# A minibinder at the strands of an Rv3235 family protein

The target was an Rv3235 family protein from *Nonomuraea*.

Target sequence: MSSLPQHAAVSDPLVWGPPGASPDERKLRQLGQALAEVLSGRRPPESVADRLTDRAYRELVRAGRMIETKRPPFVGSPHVKEPKDGAVEMCLLVHCGERSHVLAVRLERRGVQWLCTDFETA

Starting binder sequence: MSKEEQKEELEKLKKEFKEKFGIDLSGVKSLKELKEKSGDIAASNPKAMEFIARIYFRVFIPLFR

Computed backbone of the complex, before any changes:
Amino acid sequence: MSSLPQHAAVSDPLVWGPPGASPDERKLRQLGQALAEVLSGRRPPESVADRLTDRAYRELVRAGRMIETKRPPFVGSPHVKEPKDGAVEMCLLVHCGERSHVLAVRLERRGVQWLCTDFETA
Amino acid sequence: MSKEEQKEELEKLKKEFKEKFGIDLSGVKSLKELKEKSGDIAASNPKAMEFIARIYFRVFIPLFR
Repeated sequence: MSSLPQHAAVSDPLVWGPPGASPDERKLRQLGQALAEVLSGRRPPESVADRLTDRAYRELVRAGRMIETKRPPFVGSPHVKEPKDGAVEMCLLVHCGERSHVLAVRLERRGVQWLCTDFETA
Repeated sequence: MSKEEQKEELEKLKKEFKEKFGIDLSGVKSLKELKEKSGDIAASNPKAMEFIARIYFRVFIPLFR
């Protein structure tokens, strides 16, 4: 295996698992990490465009750099809840060396894939 | 969810939050005010993060649930 990982690698193909199953924690953490990197100006938003609804993607682009940091961000394990079938809400700490931020993400099942419909940072 | 139900849910969650974490959100009435406090809360009390997400997505962004 030579050099496989690229920006697109965190945008895995569309299916998180069988219908009705909880999304894979590893994939949720990977999405959270990618979003934190975009929000800190270290990843192009286009690399995650297929993981968000059109509206959420436009909000991500408009948000720009909401997490100011001199170090690459690192997210902790997500706290995940399923408020109803077809919806997932997760919250991650974003570690930046100086202080931690919070990233909250809502995903909804849209057809055969899970898409981020909303996010918030603090 | 109606706006009255949102306010009731917010007050319920603020009371539960104080009971569980000792953190007073009585002055928080809007999403902007919650965002202003969330960073400090998460930094000082990481276990409160899941509760912060509940307030964001159950009270302030109901159209996307």

All structures and outcomes described here were predicted and evaluated at the interface by computation, not measured.

## Helix 2 and its surroundings

The first mutant, A42→L + A43→E, was favored by the calculation over the starting design. The starting binder could not be placed reliably on the target, whereas this one took up a defined position. On binder helix 2, L42 grazed the target's L93 and V102, while E43 lay against the target's S100 and hydrogen-bonded to it. Both side chains reach farther than alanine, which may have helped, although this mutant did not separate their contributions. It became the best design so far, and both edits were carried forward.

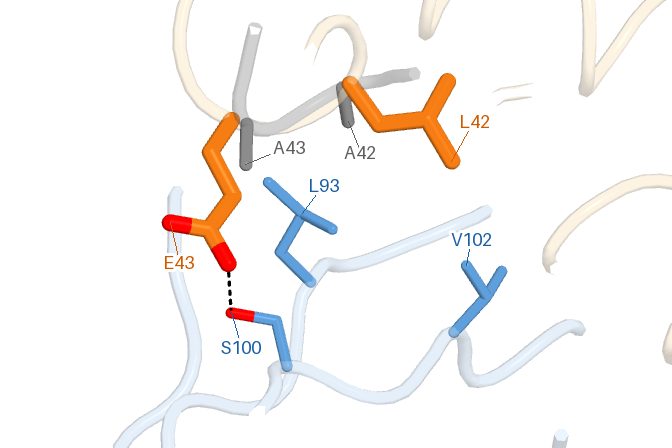
A42→L + A43→E, with the old binder laid onto the new pose, showing old side chains in gray, new ones in orange and target residues L93, S100 and V102 in blue. Dashes in these pictures mark polar contacts in a single prediction; a bond that most other predictions lack is treated as absent in the text.

K32→F was predicted to be very harmful. K32, on helix 2, had only brushed the target's terminal A122, yet with phenylalanine the binder had no dependable placement. So faint a contact did not explain so large a loss.

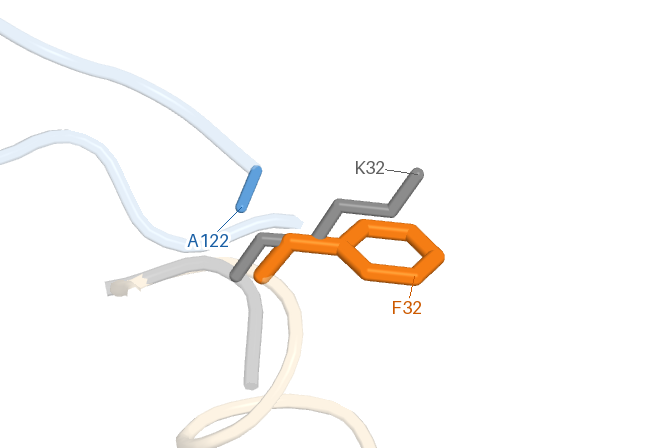
K32→F beside target residue A122.

With K35→E, predicted affinity decreased. This helix 2 lysine had rested against the target's V102 and A122 and hydrogen-bonded to the backbone of S100, though it also sat near the like charge of the target's R99. Reversing the charge left the binding mode uncertain. Glutamate cannot donate a hydrogen bond to a backbone carbonyl, and that loss may have outweighed any relief of repulsion.

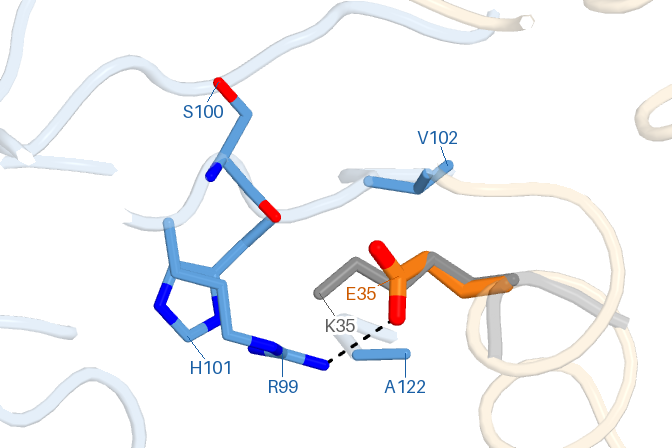
K35→E with target residues R99, S100, H101, V102 and A122.

The calculation strongly disfavored K35→H + Y56→K, and no convincing complex emerged. Histidine probably lacked the reach to reproduce the contacts of K35. On helix 3, lysine replaced a ring that had covered the target's A104 and a hydroxyl that had bonded to its E120. Either edit, or both, could have been responsible.

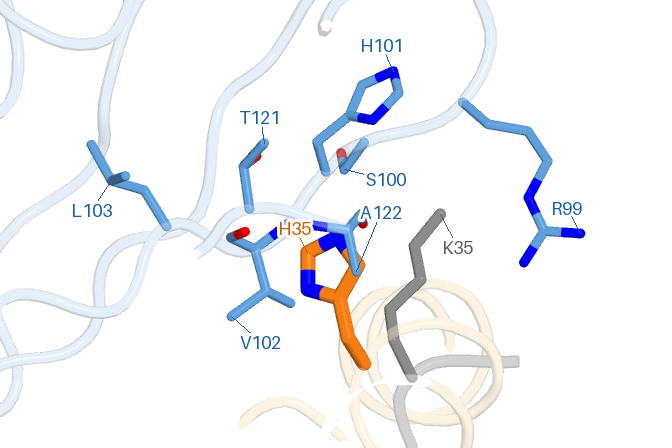
K35→H, laid onto the earlier design's pose, near target residues R99, S100, V102 and A122.

G39→W was expected to reduce affinity. The glycine, in helix 2, had made no lasting contact with the target, and the tryptophan mutant could not be positioned with confidence. No direct contact of G39 was at stake, but a bulky indole may have crowded the nearby target loop or disturbed the binder's own backbone.

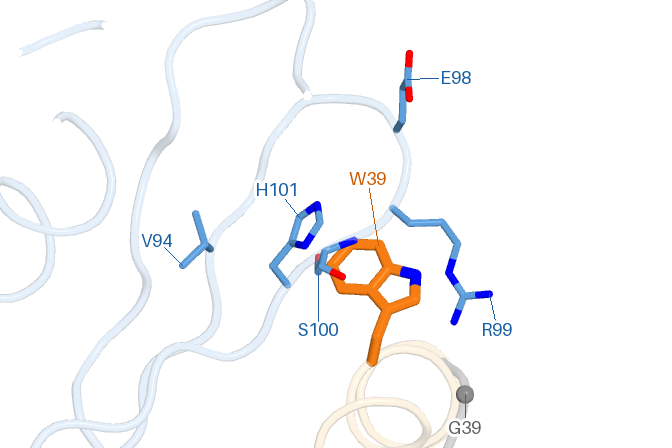
G39→W, laid onto the earlier design's pose, with target residues V94, E98, R99, S100 and H101.

Predicted affinity also decreased for K32→E + R65→Q. The binder's K32 had lightly touched the target's A122, and R65, at the binder's tail, had just reached the target's D118. The mutant had no well-defined binding mode. Together the edits made the binder more negative, perhaps a poor match for the target's acidic D118 and E120, but neither could be blamed alone.

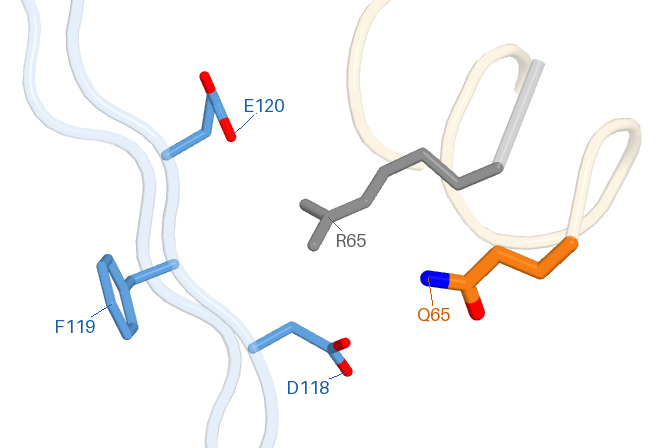
R65→Q with target residues D118, F119 and E120.

Y56→W was disfavored by the calculation. The binder's tyrosine had combined packing against the target's A104 with a hydrogen bond to E120, and tryptophan left the placement in doubt. Aromatic character alone was evidently insufficient, possibly because the indole is larger and presents its hydrogen-bond donor at a different angle.

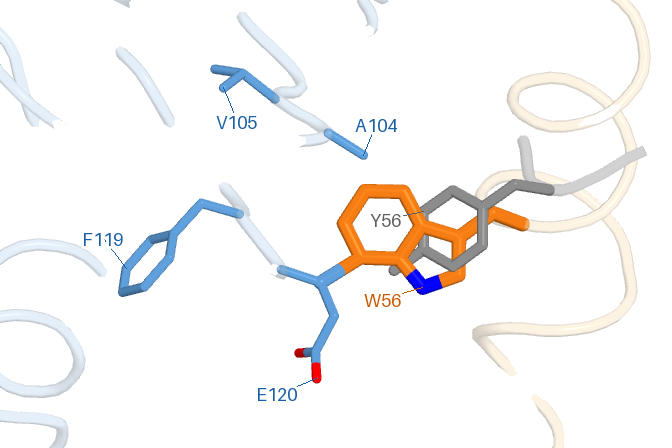
Y56→W among target residues A104, V105, F119 and E120.

## Side chains along the target's strands

E50→L was expected to reduce affinity sharply. E50, on helix 3, had made only a glancing contact with the target's H79, but with leucine no reliable complex was found. That contact did not account for the effect, though a hydrophobic group may have been ill suited to a partly exposed site.

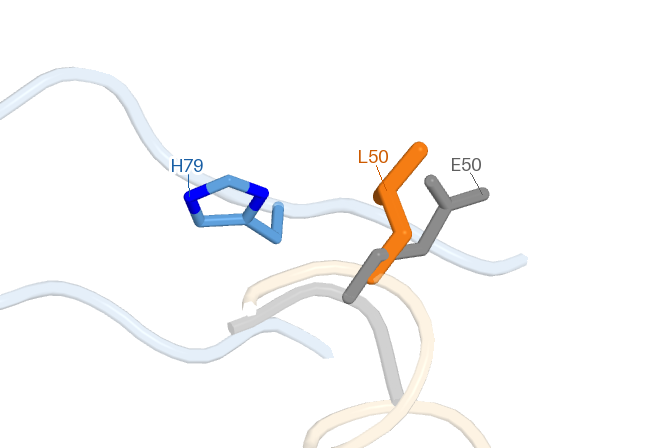
E50→L, laid onto the earlier design's pose, beside target residue H79.

L31→M was predicted to be harmful. From helix 2, the leucine had nestled against the target's V102, E120, T121 and A122, whereas the methionine mutant lacked a clear position. Both residues are hydrophobic, so the difference may have come from methionine's more flexible, unbranched chain.

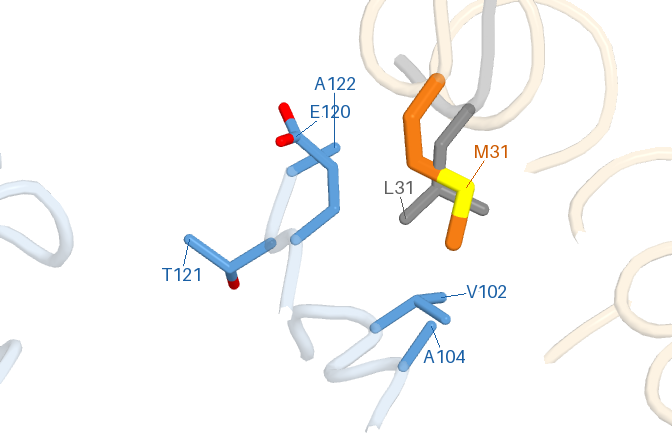
L31→M with target residues V102, A104, E120, T121 and A122.

For K35→I + F57→R, predicted affinity decreased steeply, and the binding mode became uncertain. The binder's F57, on helix 3, had lain across the target's K81, E89, M90 and C91. Arginine put a charge where that nonpolar ring had been, while isoleucine gave up the hydrogen bond from K35 to the target's backbone. Both were plausible costs, and their shares could not be told apart.

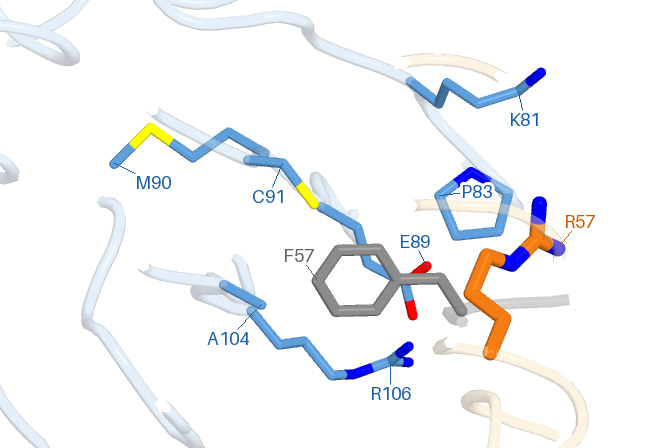
F57→R with target residues including K81, E89, M90, C91 and R106.

E50→H was predicted to be harmless, though no improvement. The histidine sat more fully against the target's H79 than glutamate had, and the backbone of the binder's P46 gained a hydrogen bond to the same residue. These additions brought no net advantage, and the edit was not kept.

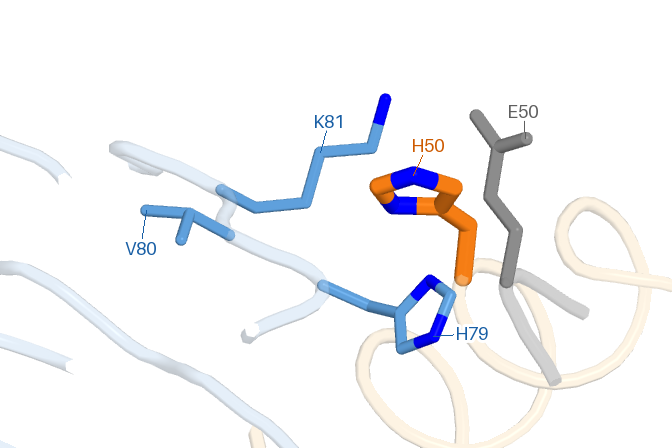
E50→H beside target residues H79, V80 and K81.

E50→Q left predicted affinity essentially unchanged. Like glutamate, glutamine only skimmed the target's H79, and E50 stayed in the design. With histidine and glutamine tolerated and leucine strongly disfavored, this binder position appeared to need polarity more than a negative charge.

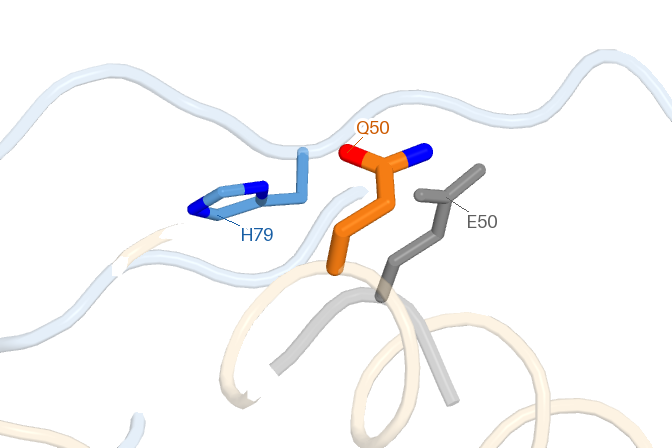
E50→Q beside target residue H79.

F60→I was expected to enhance affinity. Neither side chain at this helix 3 position kept a steady contact with the target, so the contacts offered no explanation. The smaller residue might have let the helix settle differently. This mutant became the best design so far, adding I60 to L42 and E43.

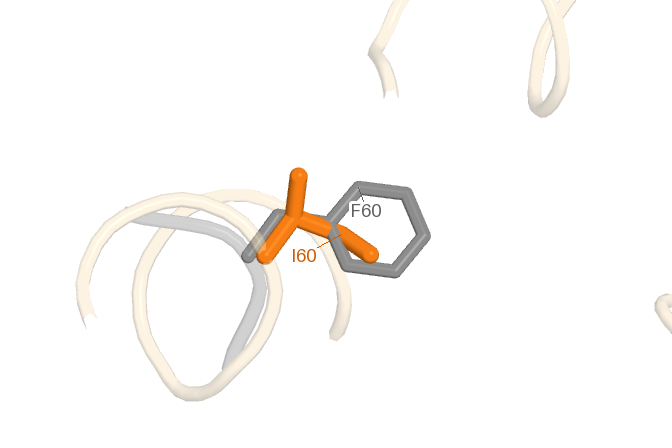
F60→I, with no target residue close enough to be drawn.

## The center and rim of the interface

L42→K + F57→Y was strongly disfavored by the calculation. The binder's L42 had been in light contact with the target's L93 and V102, and F57 had fitted against the target's E89, M90, C91, A104 and V105. The mutant could not be placed reliably. Each edit brought a polar group toward nonpolar surface, where shedding water is costly, but neither was tested alone.

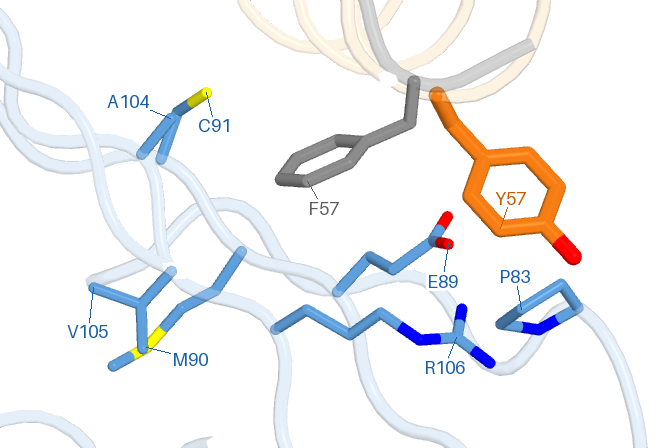
F57→Y, laid onto the earlier design's pose, with target residues including E89, M90, C91, A104 and V105.

The reversion E43→A was predicted to be harmful. The binder's glutamate had leaned on the target's L93 and S100 and hydrogen-bonded to the serine, whereas alanine retained only a faint contact with L93. This isolated one edit of the first mutant and showed that E43 contributed in its own right, probably through both its reach and its hydrogen bond.

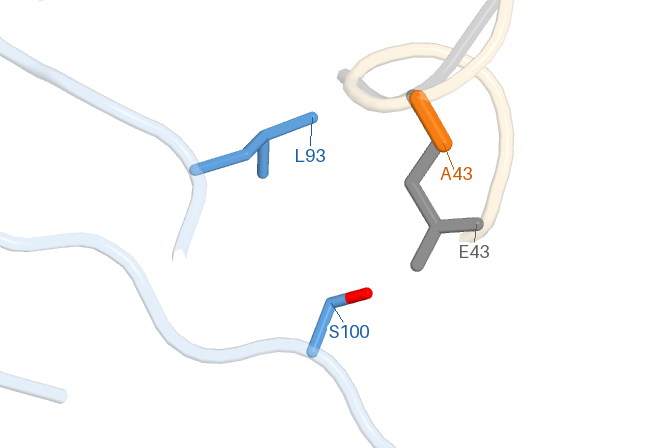
E43→A with target residues L93 and S100.

The calculation was indifferent to L31→F. Phenylalanine preserved leucine's contacts with the target's V102, E120, T121 and A122 and extended to A104. Elsewhere, the binder's P46 met the target's H79, and F57 met the target's R106. However, the binder's K35 lost a hydrogen bond to the backbone of A122, and Y56 lost its contact with A104. Gains and losses seemed to cancel, and L31 was retained.

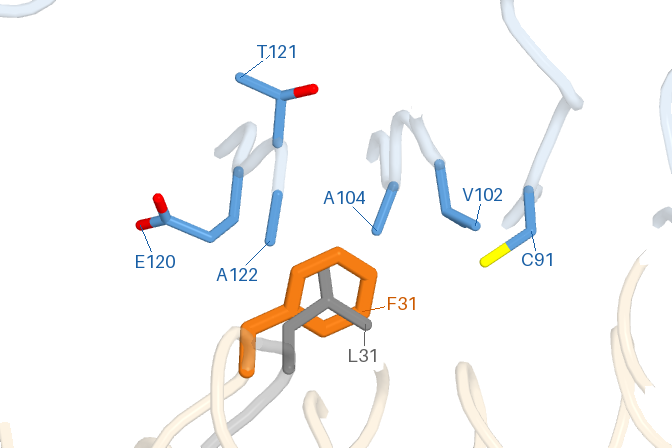
L31→F among target residues C91, V102, A104, E120, T121 and A122.

Predicted affinity decreased with R65→N. In the best design so far, the binder's terminal arginine formed a salt bridge with the target's E120. Asparagine, shorter and neutral, made no persistent contact. Together with the earlier mutant containing R65→Q, this suggested that the acidic patch was better served by a long, positively charged side chain.

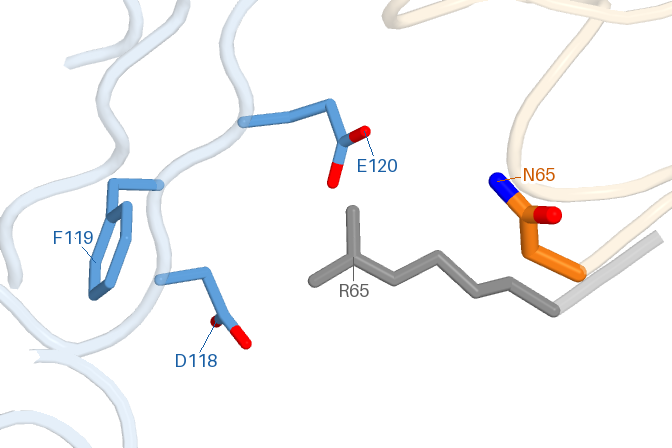
R65→N with target residues D118, F119 and E120.

M49→N was predicted to be severely harmful. From helix 3, methionine had spread over the target's H79, C91, L92, L93 and V102, a largely hydrophobic stretch of the strands. With asparagine there was no trustworthy binding mode. A short polar amide presumably could neither fill that space nor replace the hydrogen bonds it makes with water.

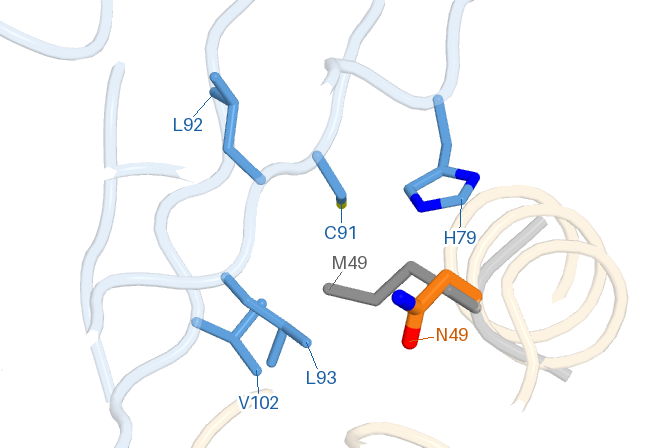
M49→N, laid onto the earlier design's pose, with target residues H79, C91, L92, L93 and V102.

D40→E was expected to enhance affinity greatly. The aspartate on helix 2 had no stable contact with the target, while glutamate, longer by a methylene group, just reached the target's R99 and S100. The whole binder also shifted. Its K35 came to lie against the target's E120 and formed a salt bridge there, and its L42 settled onto the target's L93, while its L31 drew away from V102, E120 and T121. The benefit probably owed more to this rearrangement than to the light contacts of E40 itself. The edit was kept.

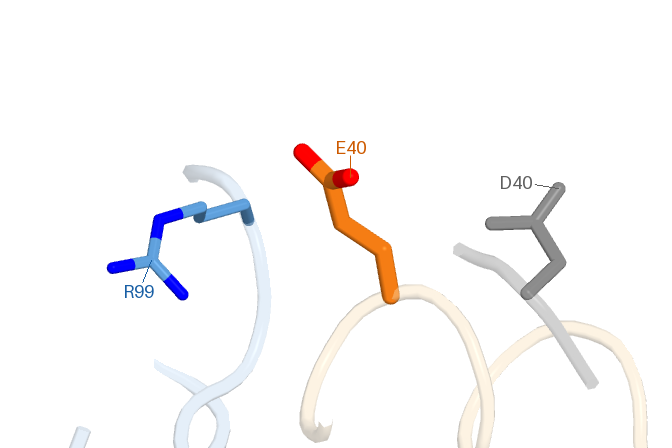
D40→E, with the old binder laid onto the new pose, beside target residue R99.

## The interface as a whole

The best design overall carried D40→E + A42→L + A43→E + F60→I. The calculation strongly favored it over the starting design and predicted its interface with confidence.

Final binder sequence: MSKEEQKEELEKLKKEFKEKFGIDLSGVKSLKELKEKSGEILESNPKAMEFIARIYFRVIIPLFR

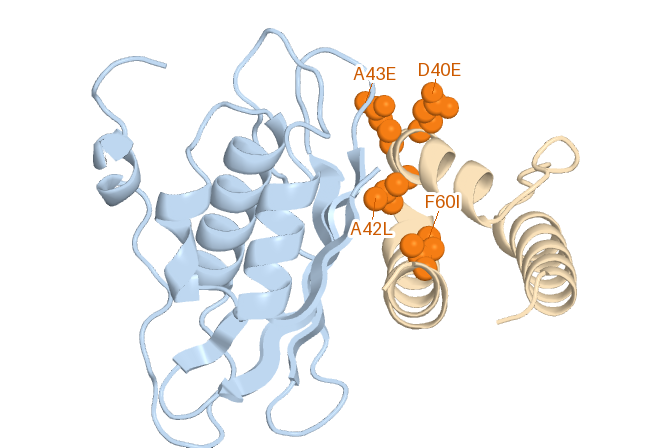
The whole final complex, with the target in pale blue, the binder in pale orange and the side chains that differ from the start as orange spheres.

The predictions favored a binder that laid a nonpolar face of helix 3 across the target's strands. In the final model, binder M49 covered target H79 and C91, and binder A53 also met C91. The binder's Y56 rested on the target's V102, A104 and E120, and its F57 on the target's E89, M90, A104, V105 and R106. Farther along the helix, I60 now reached the target's E120, and I61 reached both D118 and E120. Single edits supported a long hydrophobic side chain at position 49 and tyrosine over tryptophan at 56. The case for phenylalanine at 57 rested on its contacts and on paired edits only.

Around this center, the predictions favored long side chains able to reach polar partners. Binder K35, R58 and R65 formed salt bridges with target E120, E89 and D118, respectively, although R58 also lay near the target's R106 and R65 near its R55. At the target's loop, the backbone of binder E36 hydrogen-bonded to R99, and binder E43 to S100. Glutamate was preferred to aspartate at binder position 40 and to alanine at 43, with leucine at 42 supplying nonpolar contact to the target's L93. Binder position 50 accepted glutamate, glutamine or histidine, and position 31 accepted leucine or phenylalanine but not methionine.

The predictions argued against a short polar residue at binder position 49, against large hydrophobic residues at 32, 39 and 50, and against giving up the positive charge at 35 or 65. They also gave reason not to treat positions with little target contact as freely changeable, since edits at such sites produced large predicted losses at 32 and 50 and predicted gains at 40 and 60.